The site on this Roadblock/LAMTOR2 domain-containing protein from Nannocystis posed a mixed chemical problem: a strand edge offering backbone hydrogen bonds lay between helices bearing both greasy and charged side chains. The binder was a 79-residue miniprotein. All structures here were modeled, so read every effect on binding as a prediction rather than a measurement.

Target sequence: MAEIFSGFSEFGRVLADYITREAAARGAVLSDDQGDAVDLAFDEARTTALEVQILGAQLDRAAERLSSWFQDRSRGPCEILIEASHGRLCCAFVGGAYVLAVVSEPAQGDDEARTAEAERVLAGFRDLRRDIEALLQA

Starting binder: MRVNVPVLNEDGEFEDVEADLDVYYSSDGDLIYEVDVSDDYSIFFSRHYPDEEVEAVREGNYLFIYTSSGELLAKVFIV

This is the structural model for those sequences.
């Protein structure tokens, strides 16, 4: 049973709910346009508030750079997943200039299993983004 | 297809590296842009476009992705 720090606000509760239902997720953070955490949630056994805050600031820079490279003209939100040998990182812009980010354990399995898992993770992350978007509009 | 993609290096700076781009729909109907940098490093971009058909057209150093109605969705730089 994971011990989840659930933040300080409704944002934190929504982030914590995501970590609870997504077992591989270690931490999640919502950052403003300066890279500062608005709220965060994390599994206390696997990471710390500081590590998640640093991740948020780094992923803010990455989301901006990768979005600029991507040049997608649909104007809709885009979810980004970075898979590396030591972990997975999801990020997306939400509510304009806010950045939503999640750090997770690395993917397991063969190429087919990892691709299916990536698709599942991206869909779930989109649901989280939509939940956060709703709170920002409330 | 070969692209150059920015990757954050150990010094905290972005570095353009060559990678393979594949574009496909997920089982949930999301348009996925998969960028494979190495066996251990991939970047996925996901857009939710259920029930749309898309076509990819390469012109020069760019890959253009259109809807069946002709709307330009994306323009991606390729090598």
């Amino acid at each position: 049973m994971a011990e989840i720090f659930s933040g300080f606000s409704e944002f934190g509760r929504v982030l914590a709910d995501y970590i609870t239902r997504e077992a591989a997720a270690r931490g999640a953070v919502l950052s403003d346009d300066q890279g500062d955490a608005v709220d965060l949630a994390f599994d206390e056994a696997r990471t710390t508030a500081l590590e998640v805050q640093i991740l948020g600031a780094q992923l803010d820079r990455a989301a901006e750079r990768l979005s600029s490279w991507f040049q997608d003209r649909s104007r809709g939100p885009c979810e980004i997943l970075i898979e590396a040998s030591h972990g997975r990182l999801c990020c997306a812009f939400v509510g304009g200039a806010y950045v939503l980010a999640v750090v997770s354990e690395p993917a397991q399995g063969d190429d087919e299993a990892r691709t299916a898992e990536a698709e599942r993770v991206l869909a779930g992350f989109r649901d989280l983004r939509r939940d956060i978007e709703a709170l920002l509009q409330a | 297809m070969r692209v150059n993609v920015p990757v954050l290096n150990e010094d905290g700076e972005f570095e353009d590296v060559e990678a393979d781009l594949d574009v496909y729909y997920s089982s949930d109907g999301d348009l996925i842009y998969e960028v494979d940098v190495s066996d251990d490093y991939s970047i996925f971009f996901s857009r939710h476009y259920p029930d749309e058909e898309v076509e990819a057209v390469r012109e020069g150093n760019y890959l253009f992705i259109y809807t069946s109605s002709g709307e330009l969705l994306a323009k991606v730089f390729i090598v």

Each step altered the parent, meaning the best binder so far. The first changed proline 6 to histidine, valine 35 to alanine and arginine 47 to tyrosine. Pro6 had touched target Arg65, Leu66 and Trp69, and Val35 also met Trp69. Arg47 had held a target loop through a salt bridge to Asp72 and hydrogen bonds to Ser74 and Gly76. With these substitutions, the complex was predicted to be far less stable. No reliable pose emerged, though losing arginine's polar contacts was one plausible cause.

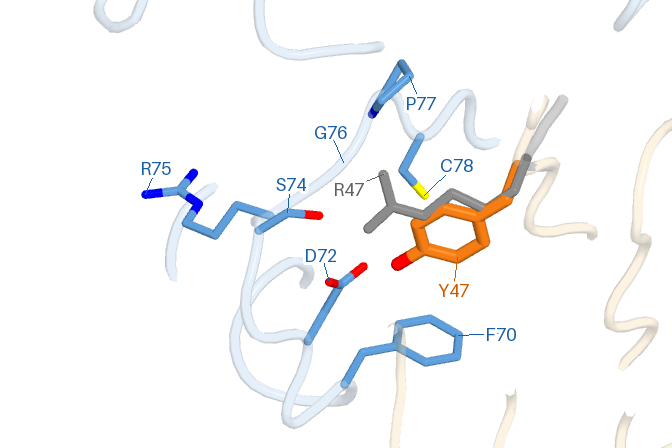
Arginine 47 to tyrosine near target Asp72, Ser74 and Pro77, with the old side chain gray, the new one orange and target residues blue. Only one of the repeated predictions is pictured each time, with dashes for its possible hydrogen bonds; the description keeps to bonds found in a majority of the models.

Step two changed asparagine 4 to tryptophan, isoleucine 43 to leucine and phenylalanine 45 to methionine. Asn4's backbone had bonded to target Trp69, Ile43 had met target Leu66 and Ile82, and Phe45 had nestled among target Leu66, Trp69, Phe70, Cys78 and Ile80. The set likely disfavored complex formation strongly. The binder could not be placed with confidence, leaving the culprit unknown.

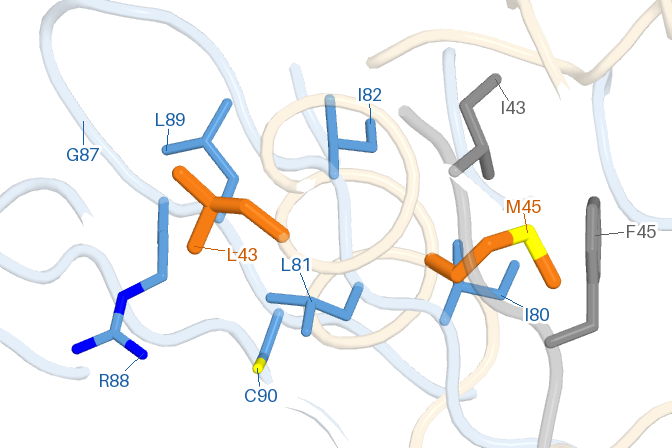
Phenylalanine 45 to methionine and isoleucine 43 to leucine, overlaid on the parent's pose near target Ile80, Leu81 and Ile82.

Next came aspartate 40 to tryptophan, in a loop bonded to target Ser85, and phenylalanine 45 to tyrosine, in that hydrophobic cluster. As for this pair, the binder ended up with far worse predicted binding. Its position was uncertain, but burying a hydroxyl among nonpolar groups may have been costly.

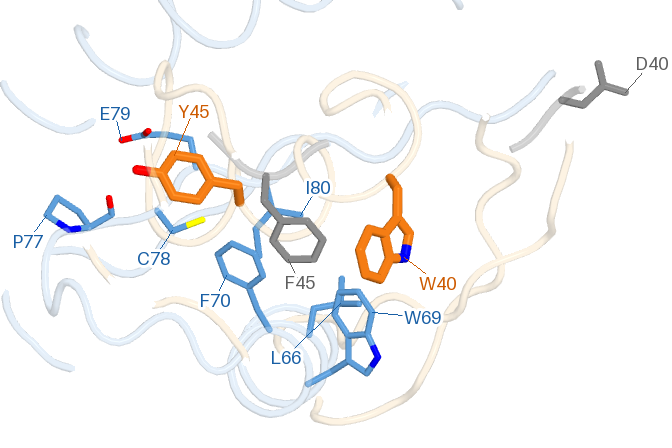
Phenylalanine 45 to tyrosine and aspartate 40 to tryptophan, overlaid on the parent's pose with target Leu66, Trp69 and Phe70.

Step four changed serine 26 to histidine, aspartate 30 to isoleucine and phenylalanine 44 to leucine. Ser26 had touched target Glu119, Asp30 had salt-bridged target Arg126, and Phe44 had covered target Leu81, Glu83, Ala118 and Leu122. Were the binder to take these on, the expected result would be little change in binding, so the parent stayed. Leu44 kept only Leu81 and Leu122, while Ile30 lay against Arg126. A new hydrogen bond from binder Ser46 to that arginine may have offset the lost salt bridge.

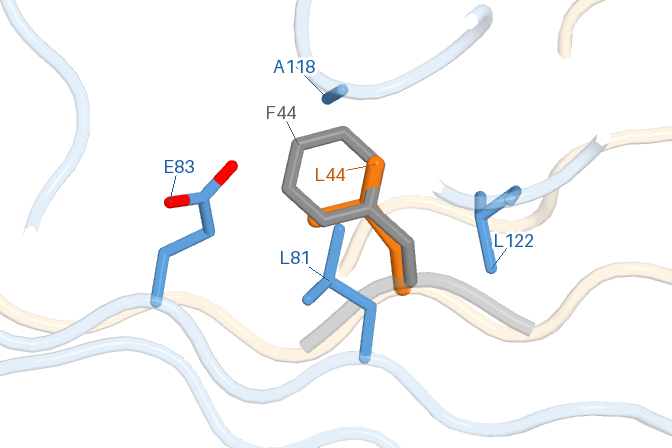
Phenylalanine 44 to leucine beside target Leu81, Glu83, Ala118 and Leu122.

Step five changed asparagine 4 to glutamate, beside target Trp69, and phenylalanine 44 to tyrosine, over target Leu81. Once the binder acquired both, the modeled complex was more stable, and this became the parent. Tyr44 preserved phenylalanine's contacts, while Glu4 only grazed Trp69. A hydroxyl could suit this partly polar surface, and added negative charge an arginine-rich site, but neither substitution was tested alone.

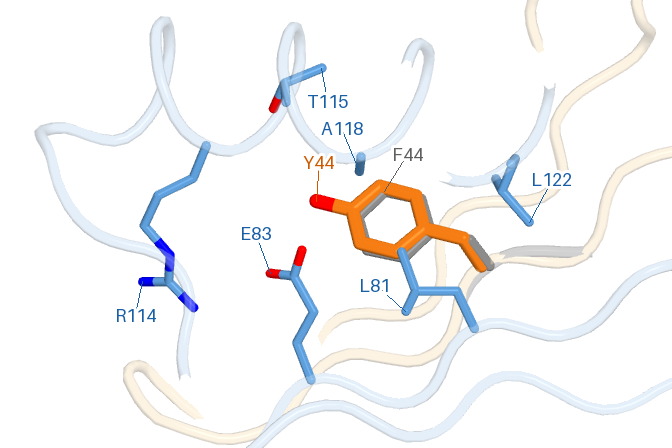
Phenylalanine 44 to tyrosine among target Leu81, Glu83, Arg114 and Ala118.

Step six changed aspartate 39 to glutamate, which had no lasting target contact, and valine 76 to phenylalanine, against target Trp69. The pair likely left complex formation about unaffected and was not kept. Phe76 still met Trp69 and Glu39 remained unengaged, so the extra bulk apparently bought nothing.

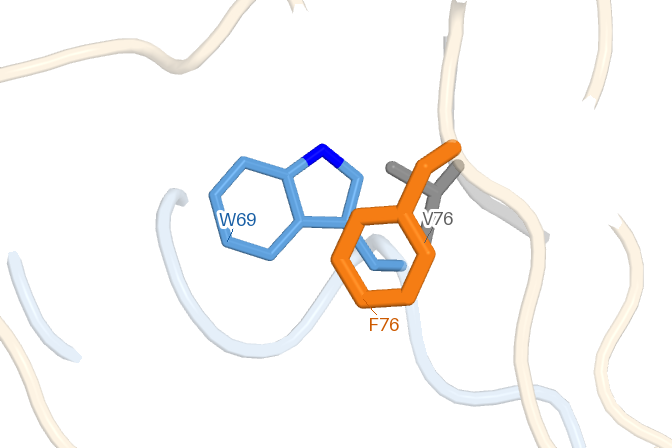
Valine 76 to phenylalanine beside target Trp69.

Step seven changed aspartate 40 to serine, phenylalanine 45 to leucine and serine 46 to asparagine. Phe45 had filled the hydrophobic cluster, and the backbones of Asp40 and Ser46 had paired with target Ser85 and Glu79. As for this trio, predicted binding ended up worse. Both pairings survived and Asn46 added a bond to Glu79, but Leu45 lost target Leu66, Trp69 and Phe70. Leucine was probably too short to reach that helix.

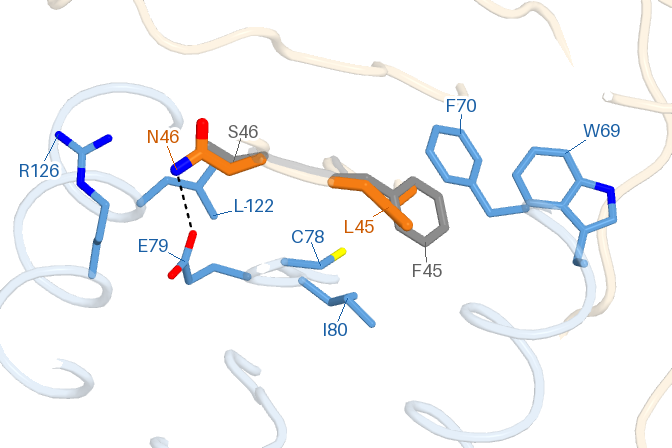
Phenylalanine 45 to leucine and serine 46 to asparagine near target Phe70, Glu79 and Ile80.

Then came isoleucine 32 to arginine and glutamate 34 to alanine, at positions that had only brushed target Leu122 and Thr115, respectively. Were the binder to adopt both, the computed result would be a loss of binding. Arg32 lay against target Glu119 and Leu122, and Ala34 made no steady contact. A salt bridge from binder Glu52 to target Arg75 disappeared, but the local contacts did not explain the decline.

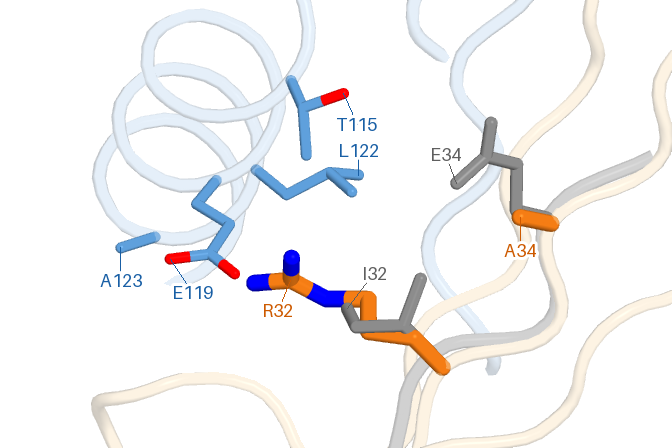
Isoleucine 32 to arginine and glutamate 34 to alanine facing target Thr115, Glu119 and Leu122.

Step nine changed valine 5 to tyrosine, phenylalanine 45 to arginine and serine 46 to valine. Val5 and Phe45 had shared target Trp69, while Ser46 had met target Glu79 and Leu122. With all three, the complex was predicted to be far less stable. No dependable arrangement was found, and a charge in the hydrophobic cluster was the likeliest suspect.

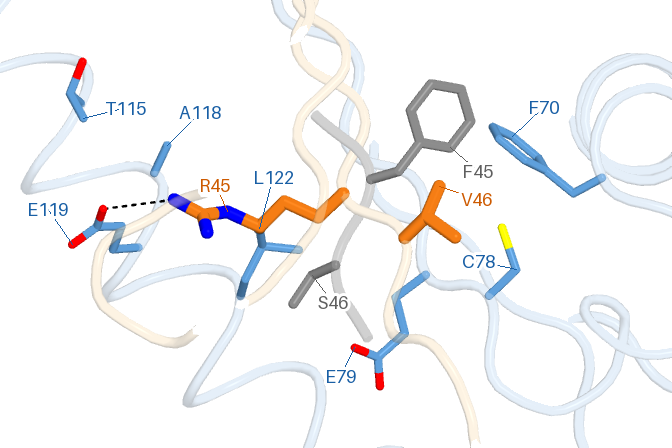
Phenylalanine 45 to arginine and serine 46 to valine with target Phe70, Glu79 and Leu122.

Step ten changed leucine 73 to tyrosine and valine 76 to isoleucine. Leu73 had shared a backbone hydrogen bond with target Gln71, and Val76 had touched target Trp69. These likely made little difference to complex formation, and the parent stood. Both contacts persisted, perhaps because one needed only backbone and the other accepted several hydrophobic shapes.

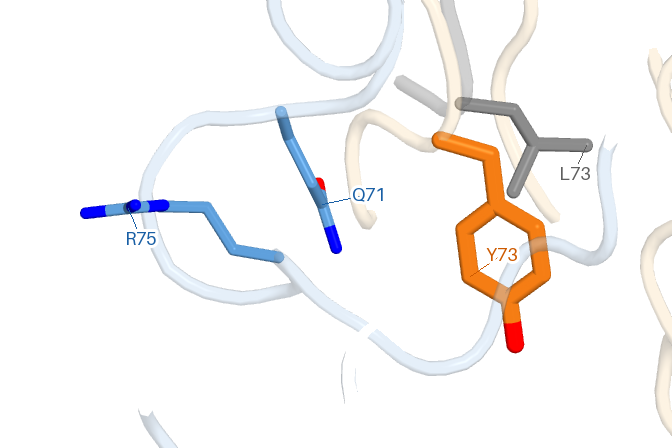
Leucine 73 to tyrosine near target Gln71 and Arg75.

Step eleven changed tyrosine 24 to leucine, valine 35 to phenylalanine and serine 42 to isoleucine. Tyr24 had skimmed target Thr115 and Glu119, Val35 had touched target Trp69, and Ser42 had paired with target Glu83's backbone. As for this combination, modeled binding ended up far worse. Ile42 kept the pairing and Phe35 reached target Trp69 and Phe70, but binder Phe45 lost Trp69. The new ring may have crowded it aside.

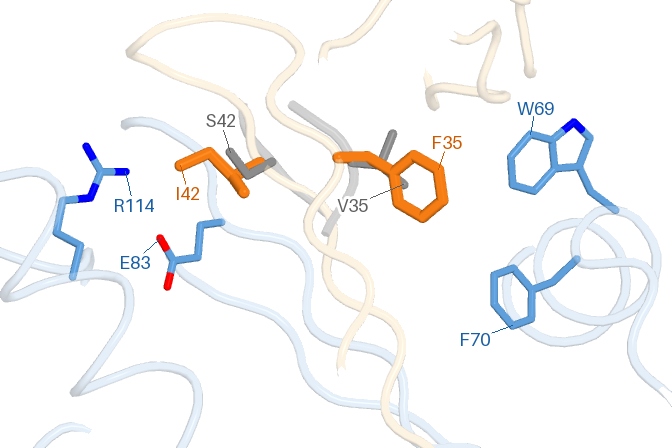
Serine 42 to isoleucine and valine 35 to phenylalanine with target Trp69, Phe70 and Glu83.

Step twelve changed aspartate 30 to glutamate, tyrosine 33 to glutamine and phenylalanine 45 to tyrosine. Asp30 had bridged to target Arg126, and both rings had rested on target Phe70. Were the binder to carry these, the predicted result would be a large loss of binding. There was no trustworthy pose, but two more polar side chains probably suited the greasy patch poorly.

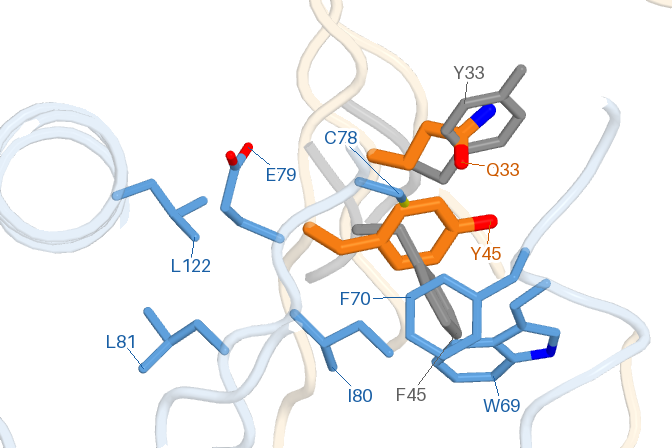
Phenylalanine 45 to tyrosine and tyrosine 33 to glutamine near target Trp69, Phe70 and Ile80.

Step thirteen changed isoleucine 43 to methionine, tyrosine 49 to phenylalanine and leucine 72 to phenylalanine. The originals had touched target Ile82, Arg75 and Gln71, respectively. Given these substitutions, the computed complex was less stable. Met43 added target Leu66 and Phe49 kept Arg75, but Phe72 made only glancing contact and binder Leu73 lost its backbone bond to Gln71. Loosening there may have outweighed the added packing.

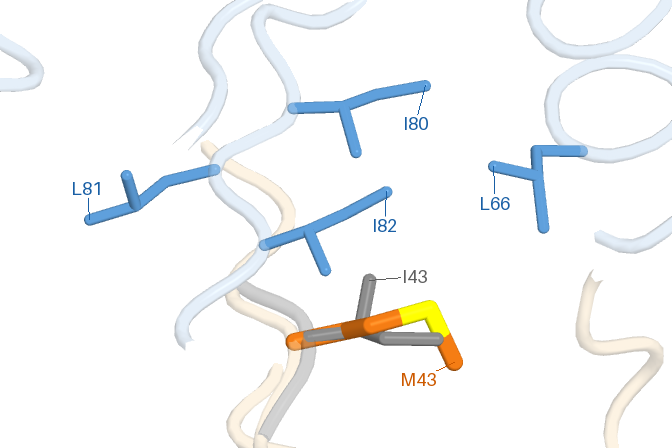
Isoleucine 43 to methionine among target Leu66, Ile80 and Ile82.

Step fourteen changed tyrosine 33 to phenylalanine, serine 42 to isoleucine and phenylalanine 45 to methionine. Tyr33 had met target Phe70, Ser42 had paired with target Glu83, and Phe45 had occupied the cluster. Together they likely favored complex formation, and the variant became the parent. Phe33 touched target Trp69 as well as Phe70, and Met45 spanned target Leu66, Trp69, Phe70 and Ile80. Flexible methionine plausibly supplied the reach leucine had lacked. Both Met45 and Ile42 had appeared in sets that fared badly, a reminder that a group's result need not apply to each member.

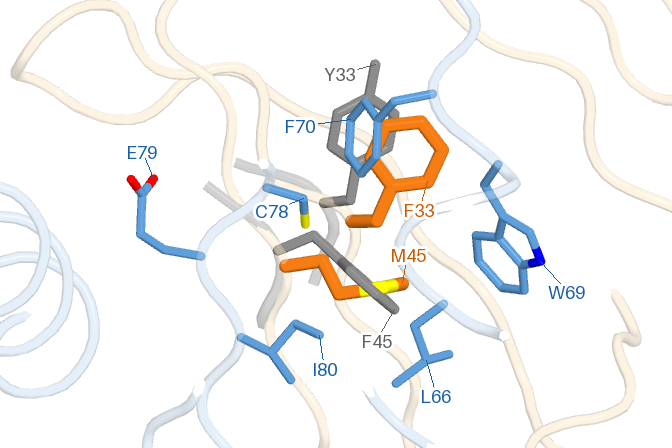
Phenylalanine 45 to methionine and tyrosine 33 to phenylalanine against target Leu66, Trp69, Phe70 and Ile80.

Step fifteen changed valine 5 to isoleucine, tyrosine 25 to methionine and tyrosine 49 to lysine. Val5 had touched target Leu66 and Trp69, Tyr49 had touched target Arg75, and Tyr25 had no steady partner. As for these, the binder ended up with better predicted binding, and all three were carried forward. Ile5 kept valine's partners, while its neighbors Glu4 and Pro6 regained Trp69. Met25 and Lys49 made no lasting contact. Snugger packing around Trp69 may have helped, although isoleucine's share was not isolated.

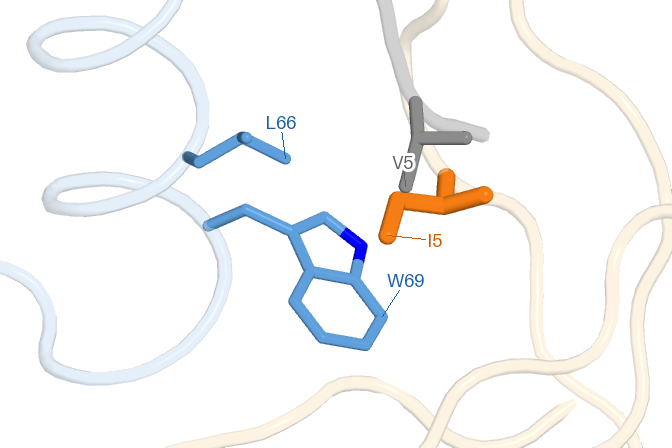
Valine 5 to isoleucine beside target Leu66 and Trp69.

Step sixteen changed serine 26 to threonine, arginine 47 to phenylalanine and phenylalanine 77 to threonine. Ser26 had touched target Glu119, and binder Phe77 had been unengaged. Arg47 by now lay along target Phe70, Pro77 and Cys78, hydrogen bonding to Gln71 and the Pro77 backbone. Were the binder to take on this set, weaker binding would be expected. Phe47 kept the packing but could not make those bonds, a likely cost, since the threonines' contacts were unchanged.

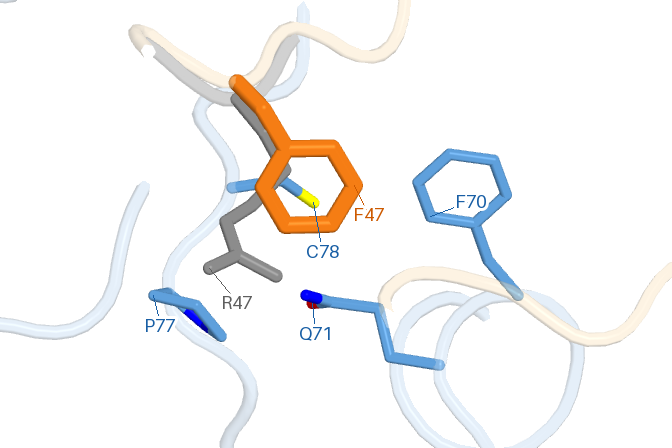
Arginine 47 to phenylalanine near target Phe70, Gln71, Pro77 and Cys78.

Step seventeen changed glutamate 4 to aspartate, isoleucine 5 to asparagine and proline 6 to leucine. This stretch of the binder's first strand had covered target Arg65, Leu66 and Trp69. With it rewritten, the complex was predicted to be far less stable. Leu6 reached Leu66 and Trp69, but Asn5 left both and Asp4 lost the backbone bond to Trp69. A polar residue at position 5 probably weakened the strand's hydrophobic hold.

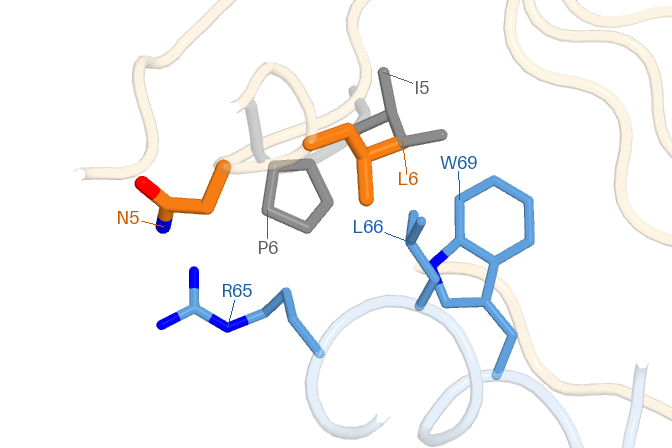
Proline 6 to leucine and isoleucine 5 to asparagine beside target Arg65, Leu66 and Trp69.

Step eighteen changed phenylalanine 14 to leucine, methionine 45 to phenylalanine and arginine 47 to glutamine. Phe14 had covered target Arg61, Ala62 and Arg65, Met45 the cluster, and Arg47 the target loop. The set likely disfavored complex formation. Phe45 matched methionine's contacts, but Leu14 lost Arg61 and Gln47 retained only the bond to target Gln71. Reduced coverage by the two smaller residues seemed the likelier explanation.

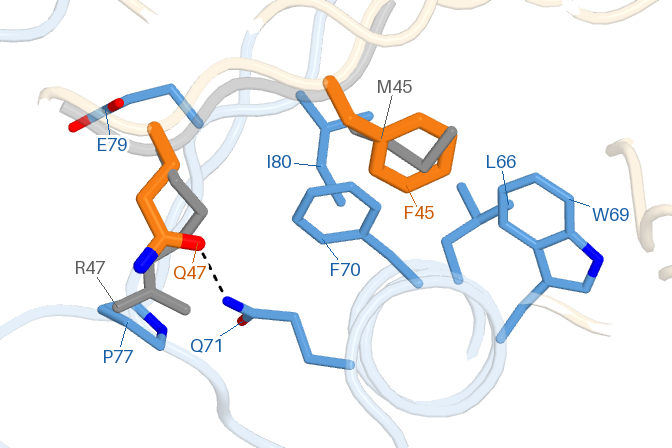
Methionine 45 to phenylalanine and arginine 47 to glutamine with target Trp69, Phe70, Gln71 and Pro77.

Step nineteen changed arginine 47 to phenylalanine, again at the target loop, and alanine 56 to leucine, which had no steady target contact. As for this pair, computed binding ended up worse. Phe47 touched only target Phe70 and Leu56 stayed out of contact. That pointed again to the missing arginine, though an indirect effect of leucine remained possible.

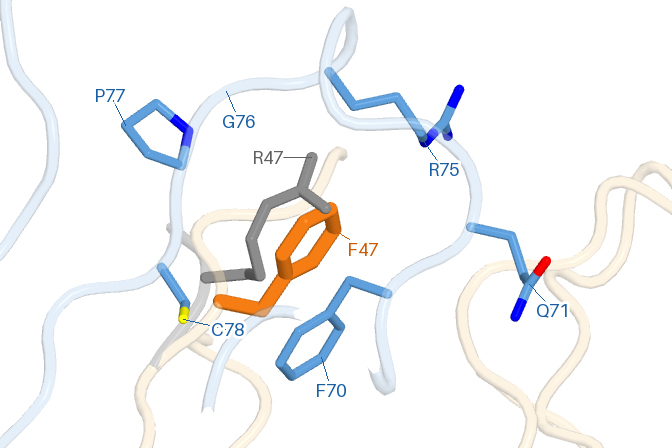
Arginine 47 to phenylalanine alongside target Phe70, Gln71, Arg75 and Pro77.

The best design overall came from step fifteen and was predicted to bind far better than the start. It carried Glu4, Ile5, Met25, Phe33, Ile42, Tyr44, Met45 and Lys49.

Final binder: MRVEIPVLNEDGEFEDVEADLDVYMSSDGDLIFEVDVSDDYIIYMSRHKPDEEVEAVREGNYLFIYTSSGELLAKVFIV

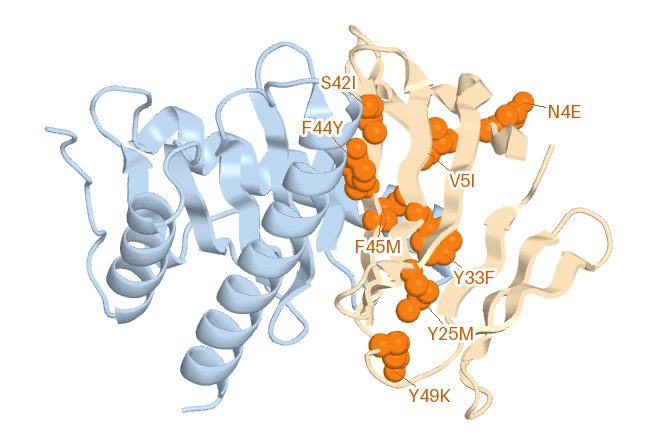
The whole final complex, with the target pale blue, the binder pale orange and side chains differing from the start as orange spheres.

The predictions favored a binder whose positions 40, 42, 44 and 46 paired by backbone with target Ser85, Glu83, Leu81 and Glu79. From that strand, position 45 needed a nonpolar side chain long enough to reach target Leu66, Trp69 and Phe70, either methionine or phenylalanine. Binder Ile5, Pro6, Phe33, Val35, Ile43 and a hydrophobic residue at 76 completed that patch. Around it, the models favored aromatic rings at binder positions 14 and 44, and arginine at 47 for both packing and hydrogen bonds.

Because substitutions always came in groups, the cautions were inferences. The predictions argued against tyrosine, arginine or leucine at binder position 45, a polar residue at 5, a bulky ring at 35, and giving up Arg47.